Side-chain changes in a minibinder for a Polaromonas HPt domain

The helical site on this HPt domain-containing protein from Polaromonas mixes oily side chains with glycines, small polar residues and charges. The chemical problem is to fit an uneven surface without taking water from polar groups and leaving them unpartnered. All structures and binding effects here come from computation, and none has been measured.

Target sequence: MSTQQQLFQQFLDEQRREYGRSLPGKLGQIEAQWRLAAAVPSAAEPLAQLERLAHTLAGTAGTLGYMATGHAAKALELLLQEAAQAGAGGPGLHAEIERAICCLQDSLPDAAVVPPGAPTQTPDNSPDNPKAAT

Starting binder, 80 residues: GTYTARVYSSDNDDLDVELVVERIDDDTLEISSSDDSDLENVTIRQKKIENGTLFALATFDIRSDDSRYFGVAAFYYDDN

The predicted pose of the binder on its target:
Amino acid sequence: MSTQQQLFQQFLDEQRREYGRSLPGKLGQIEAQWRLAAAVPSAAEPLAQLERLAHTLAGTAGTLGYMATGHAAKALELLLQEAAQAGAGGPGLHAEIERAICCLQDSLPDAAVVPPGAPTQTPDNSPDNPKAAT
Amino acid sequence: GTYTARVYSSDNDDLDVELVVERIDDDTLEISSSDDSDLENVTIRQKKIENGTLFALATFDIRSDDSRYFGVAAFYYDDN
Repeated sequence: MSTQQQLFQQFLDEQRREYGRSLPGKLGQIEAQWRLAAAVPSAAEPLAQLERLAHTLAGTAGTLGYMATGHAAKALELLLQEAAQAGAGGPGLHAEIERAICCLQDSLPDAAVVPPGAPTQTPDNSPDNPKAAT
Repeated sequence: GTYTARVYSSDNDDLDVELVVERIDDDTLEISSSDDSDLENVTIRQKKIENGTLFALATFDIRSDDSRYFGVAAFYYDDN
């Protein structure tokens, strides 16, 4: 591994750690957006914004090695897509969304625990999968 | 330069897309697909090292065949 590749790995590790530290804030954004959506059930915009937040979180967290968070965010995303199709959804879907947000909260890494800086394997794919490259 | 990236979907298999990465100025990269209309919500995290090379981690959405994909690309770009 060249010196520049070593520096690049360090950069990726730093980005992964910074992303992990940002997760409580991202959950806070999700919770705030859900509060807006629940307060005005007929408004489609807060629900659409929440779905986008969940989508980005699921993809980014999973790719950067926060698998539990990624899975929980994906479950939330799918429920929000269902709610958007049903026009804000009914009381049952509302409850499922709240449970999914609680699961997402429980899935966040412990603030005192930082994930490992590098993967246990070196990826041989040149496609840029940061999880595999860390 | 031109790079191949693997992108991911909630409902479909991964696919490869061709990205065009250009250095607009000393501190700025621009990223697009080969047909520019496909990338949305682009975020680039970057760091310039001592020799002028930019390290970058980009996240983006891309739409293909009525599906929305999430992509992550990590690359570096020389001064040259």

The binder begins with its strands lying across the target's helices. Each mutant is made from the incumbent, the best design so far, and is judged against it.

Per the model, S10E with K47T probably impairs recognition of the target severely. In the incumbent, binder loop residue Ser10 hydrogen-bonds to target Lys74, and binder Lys47 rests against target Phe11. The mutant cannot be placed reliably, so its contacts are unknown. Glutamate might seem a natural partner for lysine, but it needs more room than serine, while threonine lacks lysine's reach. Either change could be responsible, and neither is kept.

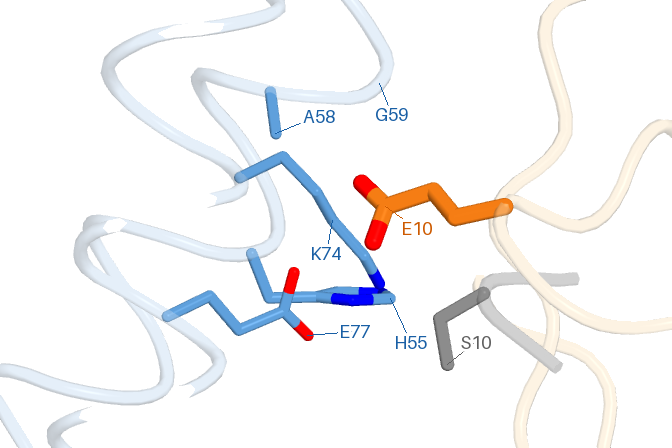
S10E, overlaid on the earlier pose, with the old side chain gray, the new one orange and target residues, including His55, Lys74 and Glu77, blue. In every panel, a dashed line is a polar contact in that particular model; some don't hold up in repeat predictions, and the text doesn't count them.

Versus the incumbent, F55D is predicted to bind far worse. Phe55, on binder strand 6, nestles among target Gln4, Leu7, Phe8 and Phe11, and with aspartate there no dependable pose emerges. The likely reason is that a short, charged side chain cannot cover this oily patch and is costly to strip of water. Phe55 stays.

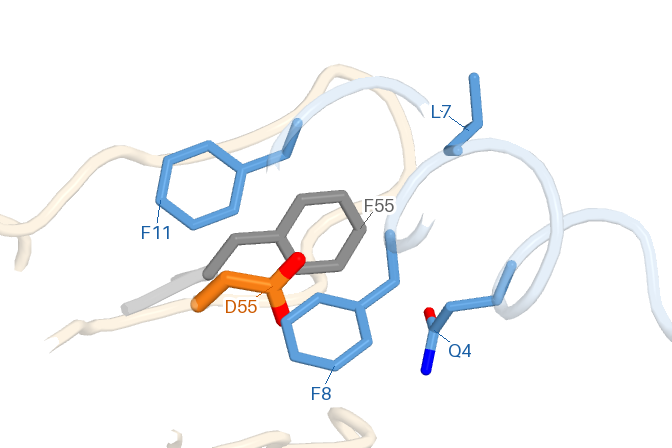
F55D, overlaid on the earlier pose, with target Gln4, Leu7, Phe8 and Phe11.

It would seem that I44A with Q46F leaves predicted affinity lower. Binder Ile44, on strand 4, has no lasting contact with the target, and loop residue Gln46 only grazes target Phe11. The mutant's placement is uncertain, and the old contacts do not explain the loss. Trimming the isoleucine may disturb the binder's own packing. The pair is dropped.

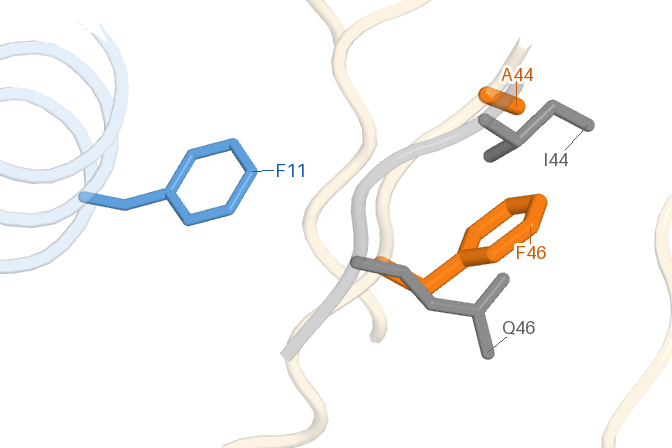
Q46F and I44A, with target Phe11.

In the computational screen, Y76M is predicted to leave binding about unchanged. Tyr76, on binder strand 7, lies against target Gln4 and Phe8, and methionine does the same. The pose shifts, bringing binder Ile49 onto target Gln4 and drawing binder Ala74 off target Leu12. A flexible nonpolar chain can apparently stand in for the ring, but with no gain the incumbent keeps tyrosine.

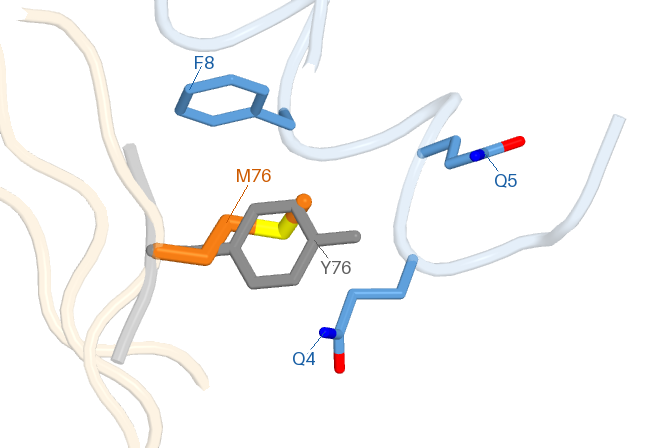
Y76M, with target Gln4, Gln5 and Phe8.

In the Y8T mutant, the modelled interaction with the target is essentially preserved. Binder loop residue Tyr8 only brushes target Asn129, and threonine finds no regular partner. The binder moves, and its Ala74 again loses its packing against target Leu12. The tyrosine ring seems to contribute little in this pose. The change is not adopted.

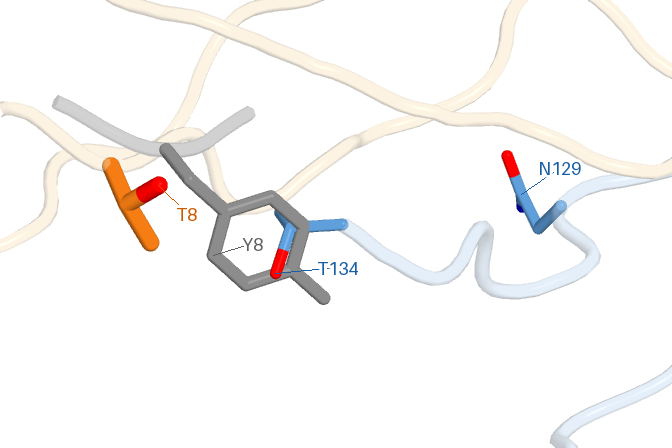
Y8T, with target Asn129 and Thr134.

The computed verdict on K47L is that binding worsens. Binder Lys47 leans on target Phe11, whereas the leucine mutant has no trustworthy pose. Leucine ordinarily suits an aromatic neighbour, so oiliness alone appears insufficient at this loop position, where reach or a polar tip may matter. Lysine is retained.

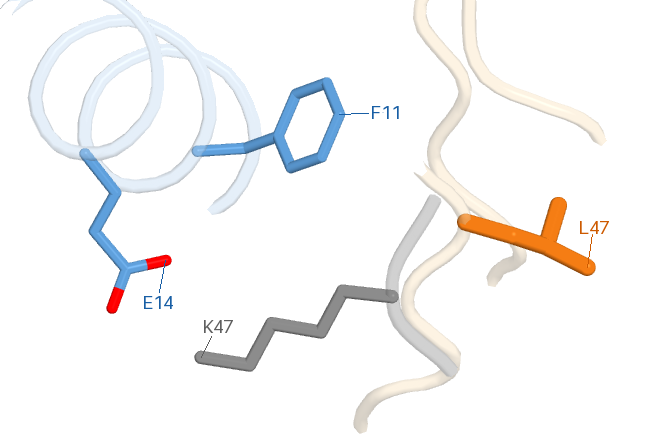
K47L, with target Phe11 and Glu14.

Per the model, N41E with F70T probably leaves recognition of the target intact. Binder position 41 has no steady contact in either form. On strand 7, Phe70 covers target Gly59 and Thr60, while threonine keeps Gly59 and hydrogen-bonds to target His55. In the shifted pose, binder Asp61 loses its own bond to His55, and binder Arg68 gives up a salt bridge to target Glu51 and meets the like-charged target Arg52. Gains and losses may roughly cancel, and the incumbent stands.

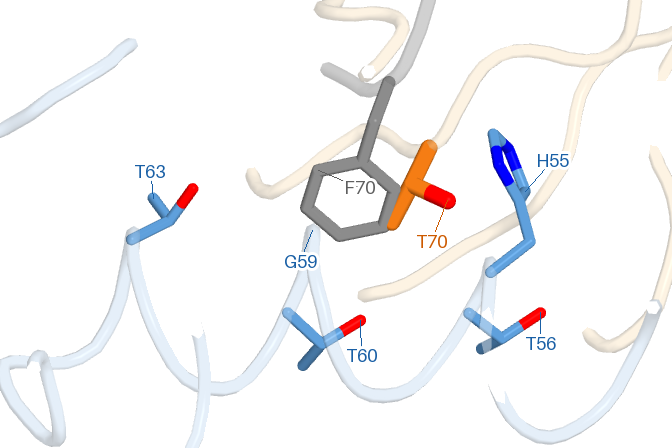
F70T, with target His55, Gly59 and Thr60.

Versus the incumbent, Q46V is expected to bind about equally well. Like glutamine, valine in this binder loop only skims target Phe11. The pose adjusts and binder Arg45 gains a salt bridge to target Glu18, to no clear advantage, perhaps because water competes well for both charges. Gln46 remains.

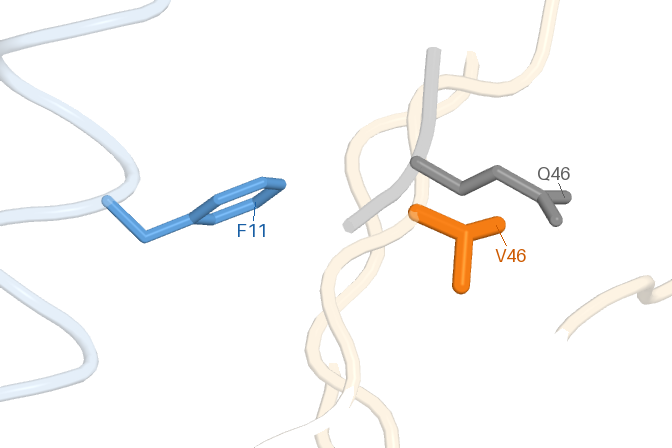
Q46V, with target Phe11.

It would seem that F55V with F70E leaves computed affinity much lower. In the incumbent, binder Phe55 covers the patch around target Phe8, and binder Phe70 lies over target Gly59 and Thr60. The mutant finds no convincing pose. Valine offers less surface than a ring, and glutamate brings a charge to a glycine that cannot balance it. Both are plausible costs, but they cannot be separated, and both changes are discarded.

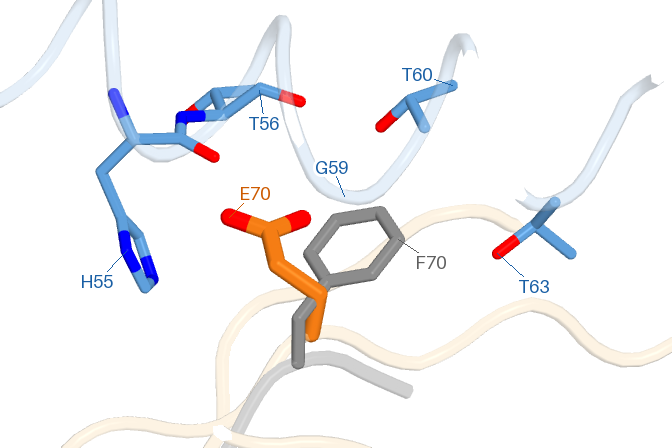
F70E, with target His55, Gly59, Thr60 and Thr63.

In the screen, R45D with L57E is predicted to weaken binding greatly. Binder Arg45 touches target Gln15, and Leu57, on binder strand 6, sits against target Phe11 and Gln15. The new side chains cannot be located with confidence. Losing leucine's nonpolar cover could hurt, as could adding acids in the neighbourhood of target Glu18. Neither goes forward.

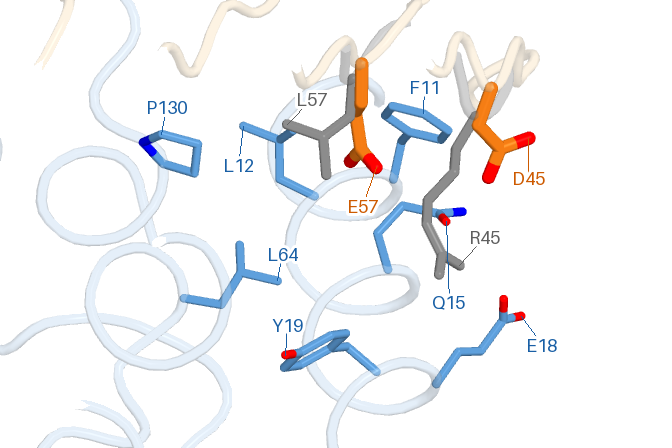
L57E and R45D, overlaid on the earlier pose, with target Phe11, Leu12, Gln15 and Glu18.

In the mutant carrying K47Y and V72I, the predicted interaction is largely preserved. Binder Tyr47 meets target Phe11 as lysine did, which fits the idea that a long side chain with a polar end suits this spot. On strand 7, Ile72 keeps valine's contact with target Thr63 but not with target Pro130, and the shifted pose parts binder Ala74 from target Leu12. The incumbent is unchanged.

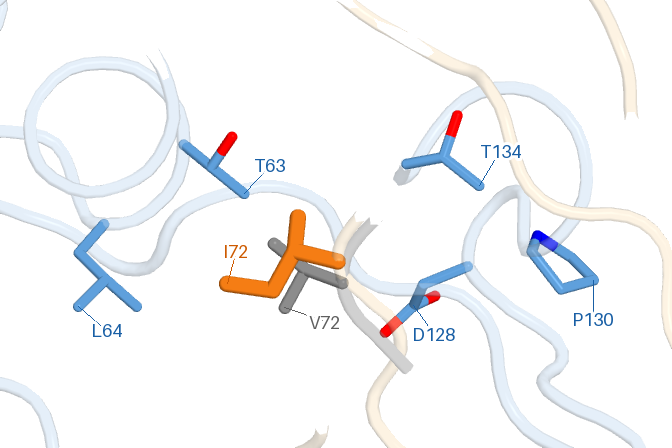
V72I, with target Thr63, Leu64 and Pro130.

For D78N, the computed verdict is that binding holds steady. Asp78, on binder strand 7, has no consistent partner, and after a shift in pose asparagine only just reaches target Gln4 and Asn129. The charge seems to matter little in this arrangement, and aspartate stays.

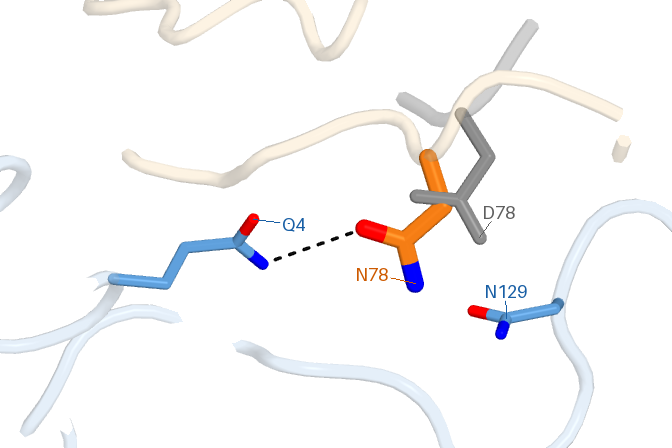
D78N, with the old binder overlaid on the new pose, beside target Gln4 and Asn129.

Per the model, F55Y with R68W probably impairs recognition of the target. Binder Phe55 occupies the oily patch of target Leu7, Phe8 and Phe11, while Arg68, on binder strand 7, rests on target His55 and forms salt bridges to target Glu51 and Glu77. Where the mutant sits is unclear. The added hydroxyl may be awkward to bury, and tryptophan cannot replace arginine's charge, but either or both could be to blame. Neither is kept.

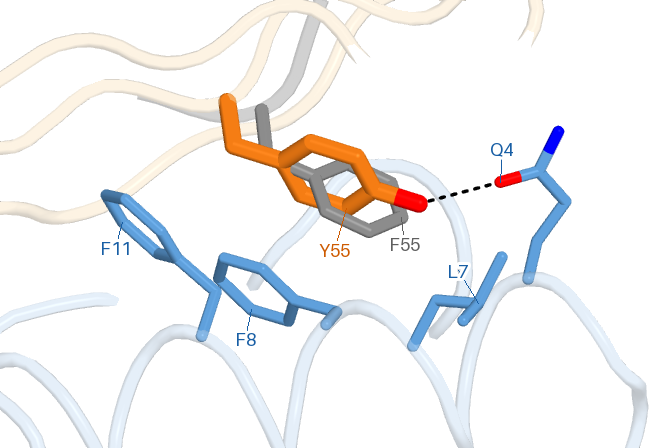
F55Y, with target Gln4, Leu7, Phe8 and Phe11.

Versus the incumbent, R6P with Y77I is predicted to bind better. Neither binder position, on strands 1 and 7 respectively, holds a steady target contact before or after, so direct contacts do not explain the gain. The pose does shift, possibly because the sheet changes shape, though neither change can be credited alone. This mutant becomes the incumbent.

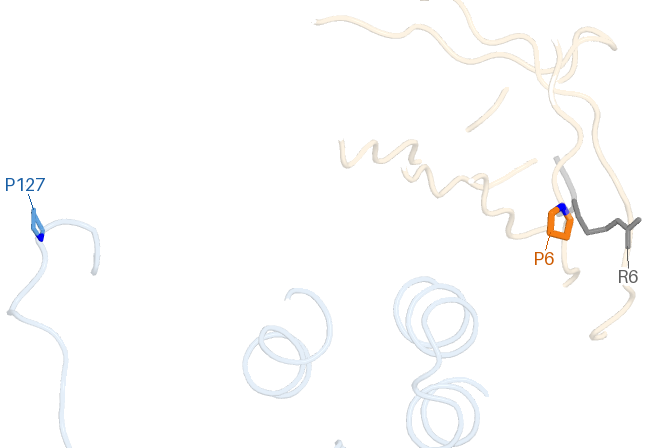
R6P, with target Pro127.

It would seem that A74P leaves modelled affinity higher. In the new incumbent, Ala74, on binder strand 7, only grazes target Phe8 and Leu12, whereas proline packs against both. Proline often disrupts strands, but here its compact nonpolar ring plausibly fills a gap. The binder also resettles, so that its Tyr8 meets target Gly62 and Gly70 and hydrogen-bonds to target His71. The gain comes even though binder Phe70 leaves target Thr60 and binder Arg68 loses its salt bridges to target Glu51 and Glu77. Pro74 is carried forward.

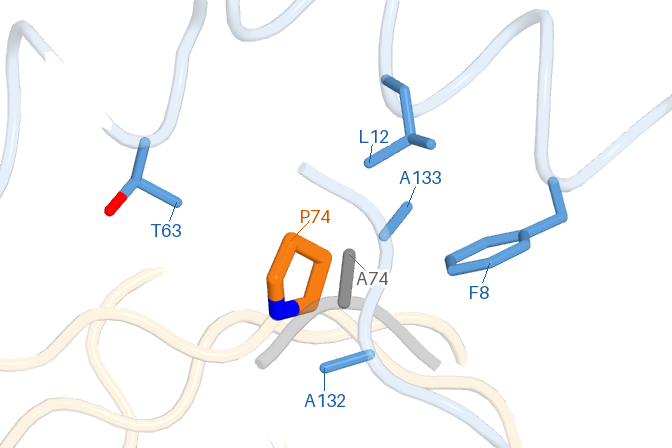
A74P, with the old binder overlaid on the new pose, beside target Phe8, Leu12 and Thr63.

In the screen, T2L with Y3F is predicted to weaken binding. Both lie on binder strand 1, where position 2 has no regular target partner and the ring at position 3 merely trades a glancing contact with target Lys131 for one with target Asp128. As the pose moves, binder Arg45, Lys47 and Asn51 reach target Gln15, Phe11 and Gln4 respectively, but binder Tyr8 loses target Gly62, Gly70 and His71. That exchange may be unfavourable, and the pair is dropped.

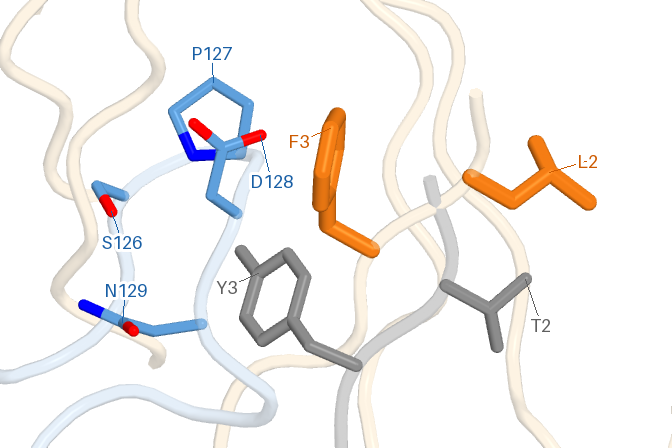
Y3F and T2L, with the old binder overlaid on the new pose, beside target Pro127, Asp128 and Asn129.

In the mutant carrying T4Y and D11R, the computed interaction is roughly preserved. Thr4, on binder strand 1, brushes target Lys131, while tyrosine has no lasting contact. Binder loop residue Asp11 skims target Lys74, and arginine skims both that lysine and target Thr63, contacts perhaps too slight for the charge reversal to matter. The shifted binder also loses hydrogen bonds to target His71 and Lys74, with no evident net cost. The incumbent stands.

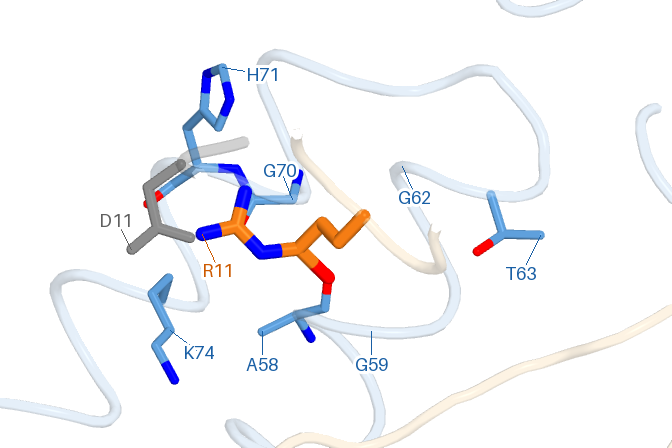
D11R, with the old binder overlaid on the new pose, beside target Thr63, His71 and Lys74.

For S9L with R45K, the predicted verdict is that binding improves. Binder loop position 9 has no steady target contact either way, and on strand 4 lysine gives up arginine's faint touch on target Thr60. The gain may be indirect. Binder Ser10 now packs against target Gly62 and hydrogen-bonds to the backbone of target Ala58, and binder Asp11 settles onto target Lys74, while binder Tyr8 and Ser10 leave target His71. This suggests a better-seated loop, though the two changes cannot be told apart. Both are kept.

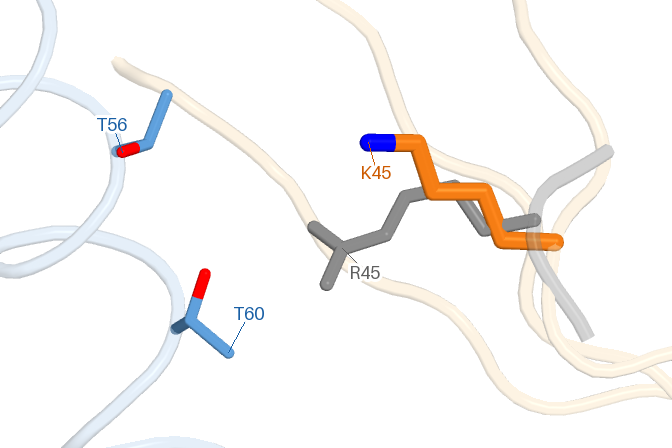
R45K, with target Thr56 and Thr60.

This mutant is the best design overall. It carries R6P, S9L, R45K, A74P and Y77I, has a confidently modelled interface, and is predicted to bind far better than the starting binder.

Final binder: GTYTAPVYLSDNDDLDVELVVERIDDDTLEISSSDDSDLENVTIKQKKIENGTLFALATFDIRSDDSRYFGVAPFYIDDN

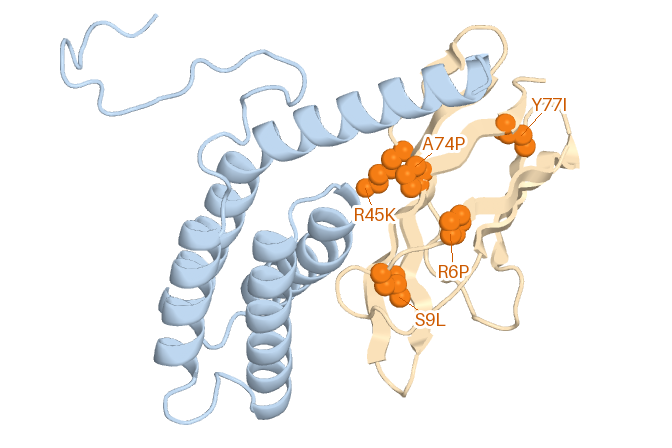
The whole final complex, with the target pale blue, the binder pale orange and the side chains that differ from the start as orange spheres.

The predictions favor nonpolar cover for target Leu7, Phe8, Phe11 and Leu12. Binder Phe55 lies at the centre, supported by Leu57, a compact proline at position 74 and a large side chain at 76, where tyrosine and methionine fare alike. Along target His55 to Thr63, uncharged residues suit binder positions 70 and 72, with Phe70 and Val72 in the final design and threonine and isoleucine, respectively, tolerated in paired changes.

Around that core, the final model pairs binder Ser10 with the backbone of target Ala58, binder Asp61 with target His55, and binder Thr53 and Asp78 with target Gln4. Binder Asp11 and Lys48 form salt bridges to target Lys74 and Glu14, although salt bridges are a poor guide to the computed outcomes. The predictions argue against acids at binder positions 55, 57 and 70, with only the first tested alone, and every mutant that replaces Phe55 fares worse. They also favor exploring positions with little direct contact, which may alter how the whole binder sits.